# Reshaping a minibinder against adipolin

We begin with a 67-residue minibinder, built of helices and an aspartate-rich loop, that has no reliable placement on its target. That target is the C1q domain of adipolin from Xenopus tropicalis. Nobody measured binding here; every structure and outcome comes from a computed prediction.

The target: YRRVDEGFHCRLKGQVIVDKKTLVELQNFQMPTAKGSFLRGSGLNLATGRFTASVPGIYQFSAHVHIDHSEIKSKAQLRPRDNVRVLICIESMCHRYTSLEVIAGLESNSKIFTVHVQGLLQLQVGQYTSIFVDNSAGAPITVQNGSDFMGILMGL

The starting binder: QRFNIDEEHFQRAPIEDQIEFLRFLIRRFEDDDDDDDDDKEIKRYLEQALQYLEEQYQILEFLRRRQ

Predicted structure:
Amino acid sequence: YRRVDEGFHCRLKGQVIVDKKTLVELQNFQMPTAKGSFLRGSGLNLATGRFTASVPGIYQFSAHVHIDHSEIKSKAQLRPRDNVRVLICIESMCHRYTSLEVIAGLESNSKIFTVHVQGLLQLQVGQYTSIFVDNSAGAPITVQNGSDFMGILMGL
Amino acid sequence: QRFNIDEEHFQRAPIEDQIEFLRFLIRRFEDDDDDDDDDKEIKRYLEQALQYLEEQYQILEFLRRRQ
């Protein structure tokens, strides 16, 4: 019997443009350089942004996704239904009962804001999780660099 | 592509999960004519795929009841 030490806190390397009505998987995270960030174990692939479980169990995931919707102007009228969703999905299957999801409206006066997603997911060996940004608006938004992804194995 | 889909995993998923995922994708195109031509074509494709899966699901449920 061996304990597996799995945990990470990594930041997005650059900005990501999420076009109108587009669902984007966040990729290209950077190695931790700041105090407090870390990469333990081999589950997180920095290039793909995917964390793959090597041990079955309950994992806690968190993300802070910084969103700017002020810079790219089409004169698309902002609709009451326009929002940004941030999800942590199992193997790209973003389903509201099996994904962690937070919804942020775009009707606020703030043009720059942060979405925090946190929760628990049960994973089998070989399943992976990753962050998705879902832009339902008719104009692009930008995910800022410094957005982050965190995970830790909580238990079996 | 407008969606990052793991097609292999999607094809292996239970039909109920496939249906819910297609509904999730179609939701972004629900409006009163705000869609451009590309949006309308993608929506139509997804709706056709959803209809196919819903029909297959109904057939499977019918067969299950005959057990």

We compare each variant with the best design so far, which we call the reference. Mutations are always in the binder.

## Asn4Gln + Phe21Gln + Asp31Gly

Asn4 sits in the opening loop, Phe21 in helix 2 and Asp31 in the acidic loop after it, none with a dependable partner. This variant comes out far ahead in the prediction and becomes the reference.

Gln4 now pairs backbone to backbone with target Leu23, rests against Val24 and hydrogen-bonds to the backbone of Glu25. Gln21 bonds to the target backbone at Ser92 and Cys94 and lies against Met93, while Gly31 just grazes target Arg81. The glutamines plausibly anchor the binder, but we cannot divide the credit from this variant alone.

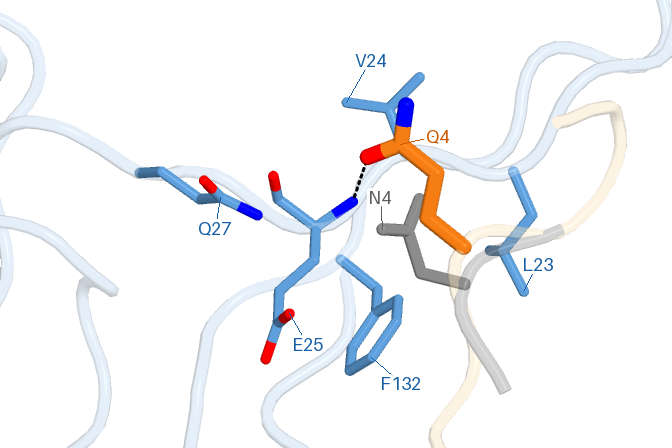
Asn4Gln, old side chain gray and new orange, with target residues including Leu23, Val24 and Glu25 in blue. Only one of the repeated predictions is pictured each time, with dashes for its possible hydrogen bonds; a bond that most other predictions lack is treated as absent in the text.

## Phe3Gln

Phe3, in the opening loop, only brushes target Lys21 and Leu23. With glutamine, predicted binding is greatly reduced. The binder loses its reliable placement, which such light contacts do not explain; perhaps the ring helps shape the loop.

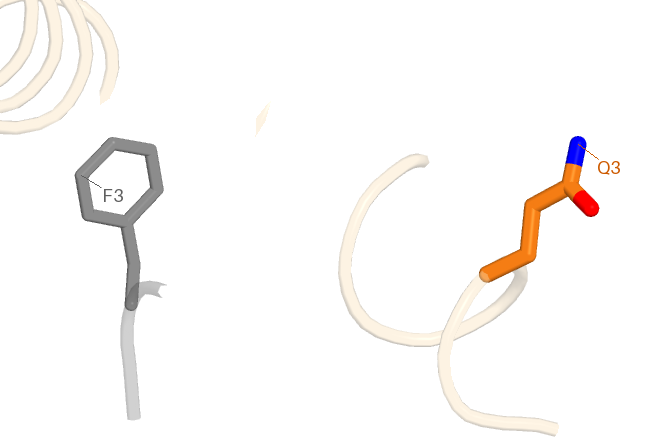
Phe3Gln, with the old binder overlaid on the new pose and no target residue near enough to draw.

## Gln21Asn

Now we shorten the helix 2 amide that reaches target Ser92, Met93 and Cys94. The mutation is expected to reduce affinity. Asn21 keeps Met93 and Cys94 but loses the bond to Ser92, probably for lack of reach. Elsewhere, binder Phe10 leaves target Met93 as binder Asp17 moves against it.

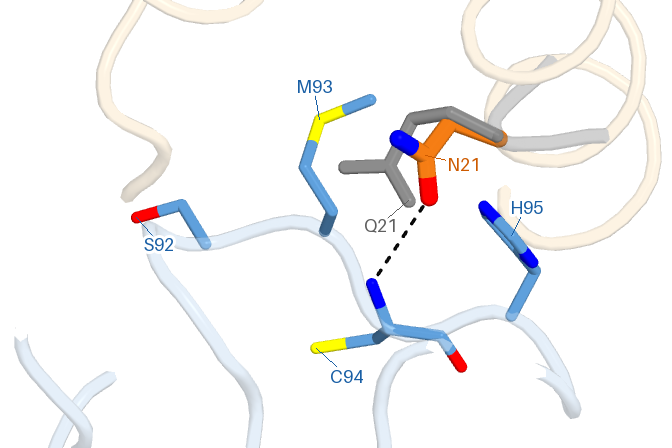
Gln21Asn beside target Ser92, Met93, Cys94 and His95.

## Arg2Tyr + Gln4Arg + Phe29Gln

Arg2 and Gln4 follow the target strand from Thr22 to Glu25, and Phe29, in helix 2, leans on target Lys21. In the prediction, this variant falls far behind. It has no trustworthy placement, possibly because the strand pairing is disturbed, though no single mutation can be blamed.

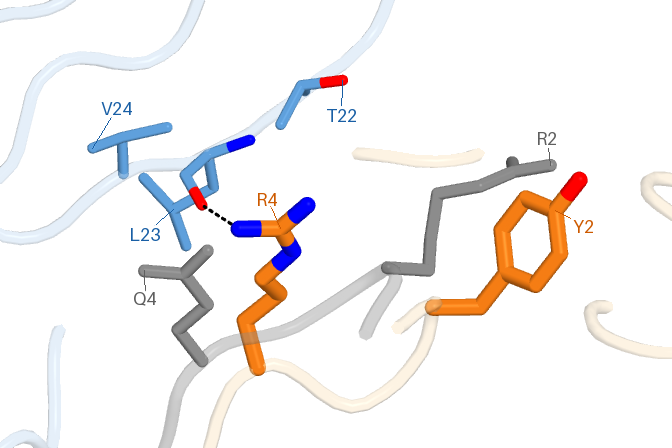
Gln4Arg and Arg2Tyr near target Thr22, Leu23 and Val24, with the old binder overlaid on the new pose.

## Asp35Trp

In the acidic loop, Asp35 forms a salt bridge with target Lys21. Predicted binding is reduced with tryptophan. The ring still touches the lysine but cannot complement its charge, a likely cost. Binder Gln4 also loses its backbone bond to target Leu23.

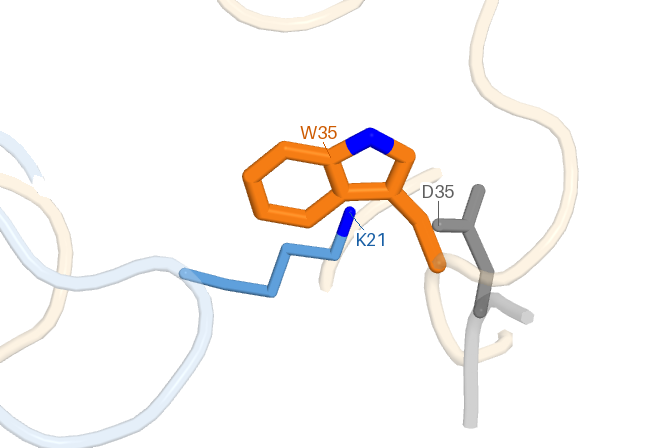
Asp35Trp beside target Lys21.

## Asp33Glu

Asp33, in the same loop, pairs with target Arg79. Lengthening it leaves predicted binding essentially unchanged, so the reference stays. Glu33 has no lasting partner, but the backbone of binder Glu30 and Gly31 now bonds to target Arg81, which may offset the lost salt bridges here and nearby.

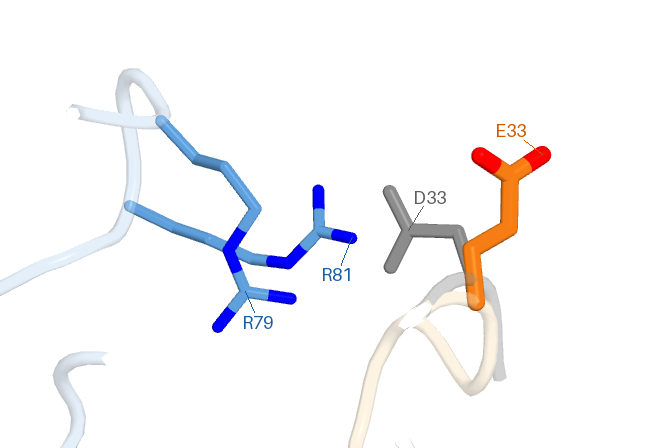
Asp33Glu with target Arg79 and Arg81.

## Arg23Lys + Asp39Gln

Arg23, in helix 2, makes no consistent target contact, whereas Asp39, in helix 3, forms a salt bridge with target Lys21. Together these mutations are expected to reduce affinity sharply, and the placement becomes uncertain. Losing an acid beside lysine is one possible cause, but Arg23 might also support the binder's own fold.

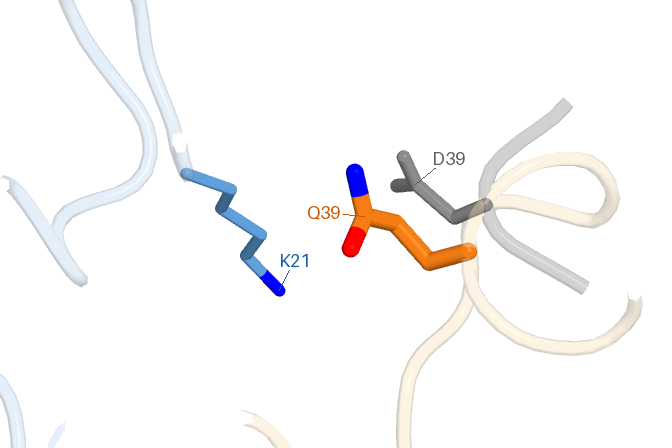
Asp39Gln with target Lys21.

## Gln4Gly + Gln21Phe

Here we replace the glutamines that meet target Leu23 to Glu25 and Ser92 to Cys94. The variant comes out far behind in the prediction, with no settled position. Neither new side chain can hydrogen-bond, and glycine may loosen the loop, but their effects cannot be separated.

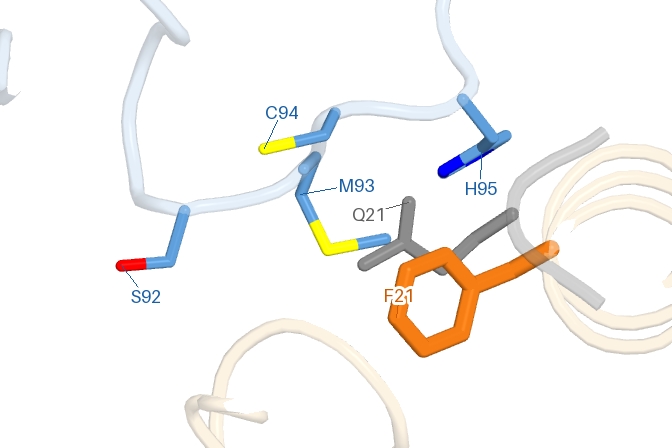
Gln21Phe with target Ser92, Met93, Cys94 and His95.

## Gln4Asn

This time only Gln4, lying along target Leu23, Val24 and Glu25, returns to its starting identity. Predicted binding drops steeply, and no reliable interface remains. Asparagine offers the same amide on a chain one carbon shorter, so reach, perhaps to the Glu25 backbone, appears to matter.

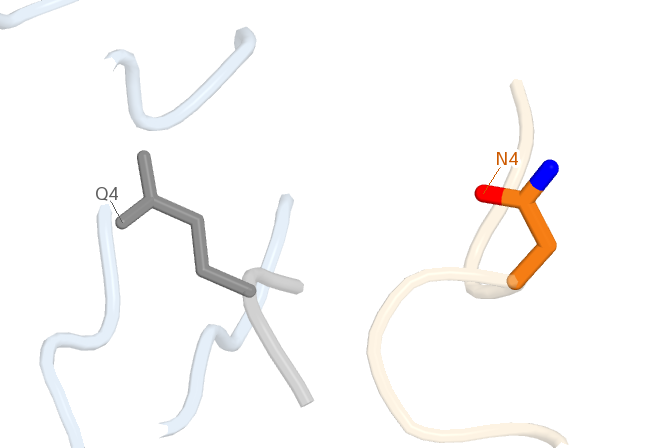
Gln4Asn, with the old binder overlaid on the new pose and no target residue within drawing range.

## Arg28Ile

Arg28, in helix 2, touches target Lys21 and forms a salt bridge with Asp134. Isoleucine is expected to enhance affinity, and we carry it forward.

Ile28 nestles against target Lys21, Thr22, Asp134, Asn135 and Ser136, while binder Phe24 gains contact with target Arg85. A compact, uncharged side chain may suit this spot beside a lysine, even though binder Asp34 and Asp39 lose their salt bridges to it.

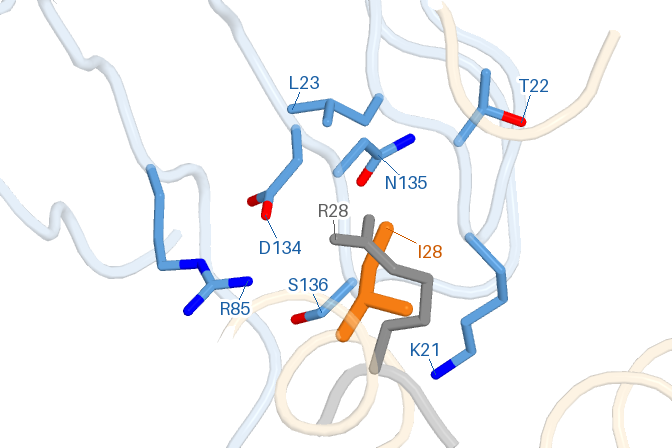
Arg28Ile among target residues including Lys21, Thr22, Asp134, Asn135 and Ser136.

## Arg27Ser + Asp39Glu

Arg27, in helix 2, pairs with target Glu101 but presses against the positive Arg85. Asp39 at this point pairs with target Lys20 and touches Lys21. Predicted binding is slightly improved, making this variant the reference.

Ser27 hydrogen-bonds to Arg85, Glu39 keeps the same lysine contacts, and Ile28 retains only Lys21 and Asp134. Relief of charge repulsion is a reasonable explanation, although neither mutation is tested alone.

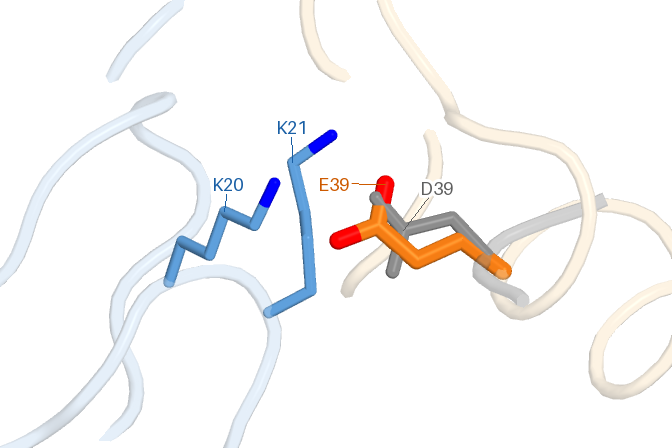
Asp39Glu beside target Lys20 and Lys21.

## Ile28Arg

With serine now next door, we restore arginine where Ile28 meets target Lys21 and Asp134. The prediction puts this variant far behind, without a dependable placement. Arg28 allowed one earlier, so its cost seems to depend on the residues at binder positions 27 and 39.

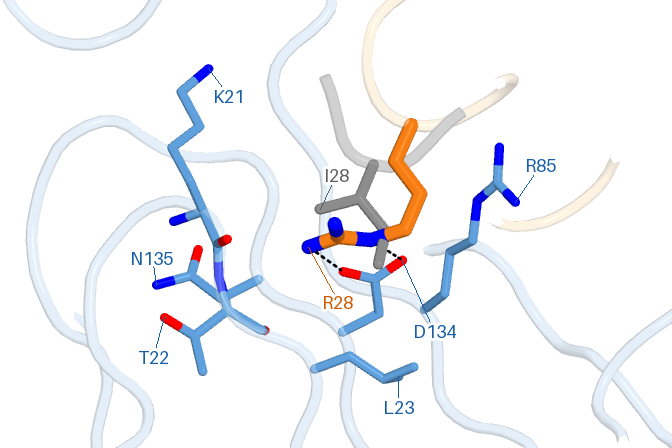
Ile28Arg with target residues including Lys21, Arg85 and Asp134.

## Gln21Tyr + Phe29Ser + Gly31Trp

Gln21 bonds to the target backbone around Met93, Phe29 rests on target Lys21, and Gly31 skims target Arg81 and Asp82. This combination is expected to reduce affinity greatly.

Tyr21 keeps Met93 without the hydrogen bonds, Ser29 has no stable partner, and Trp31 meets target Arg81 and Ile103. The binder shifts, and its opening loop loses backbone pairing with target Leu23. The added bulk may displace it, but any of the mutations could contribute.

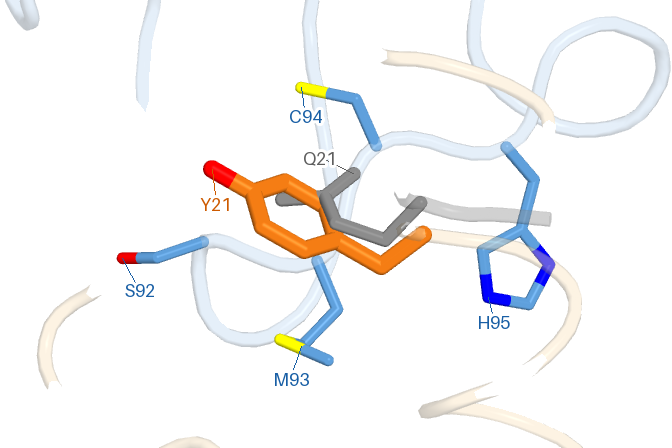
Gln21Tyr beside target Ser92, Met93, Cys94 and His95.

## Phe29Tyr

We add a hydroxyl to the helix 2 ring that lies against target Lys21. Predicted binding is about the same, and the reference keeps phenylalanine. Tyr29 preserves the contact, suggesting that either ring serves, although binder His9 loses its hydrogen bond to target Glu91.

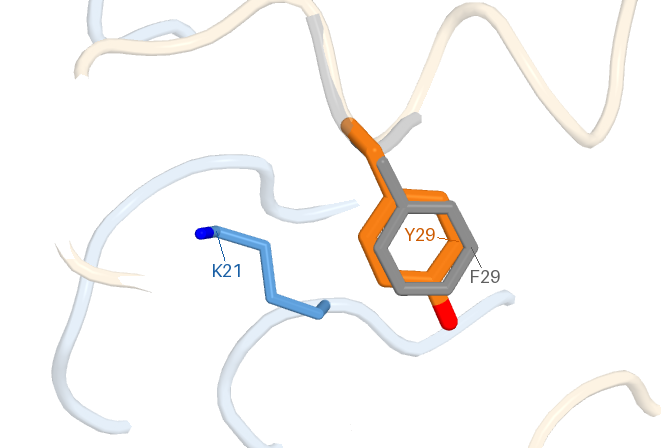
Phe29Tyr beside target Lys21.

## Asn4Gln + Phe21Gln + Arg27Ser + Arg28Ile + Asp31Gly + Asp39Glu

These retained mutations give the best design overall. It comes out far ahead of the start in the prediction, though its interface is modelled with only moderate confidence.

The final binder: QRFQIDEEHFQRAPIEDQIEQLRFLISIFEGDDDDDDDEKEIKRYLEQALQYLEEQYQILEFLRRRQ

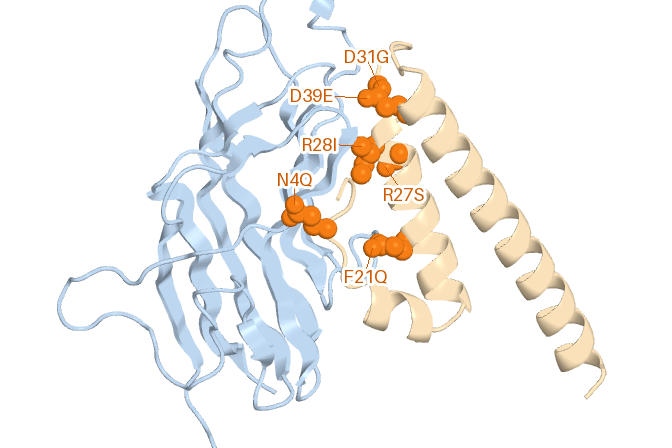
The final complex, target pale blue and binder pale orange, with side chains that differ from the start as orange spheres.

So what does this target want? The predictions favor a binder loop whose positions 2 and 4 pair with the backbone of target Leu23. They favor glutamine at binder positions 4 and 21, apparently long enough to reach target backbone where asparagine falls short.

Along helix 2, they favor isoleucine over arginine at 28 and accept phenylalanine or tyrosine at 29. More tentatively, they favor a small polar residue at 27, facing target Arg85. Binder Phe24 lies against target Leu23, Arg85, Leu87 and Cys94, but is never varied.

The target's Lys20, Lys21 and Arg79 are met by binder acids at 34, 35, 36 and 39, with the clearest evidence at 35. The predictions argue against trading that acid for a bulky ring, shortening either glutamine, or replacing Phe3 with glutamine, however little it seems to touch.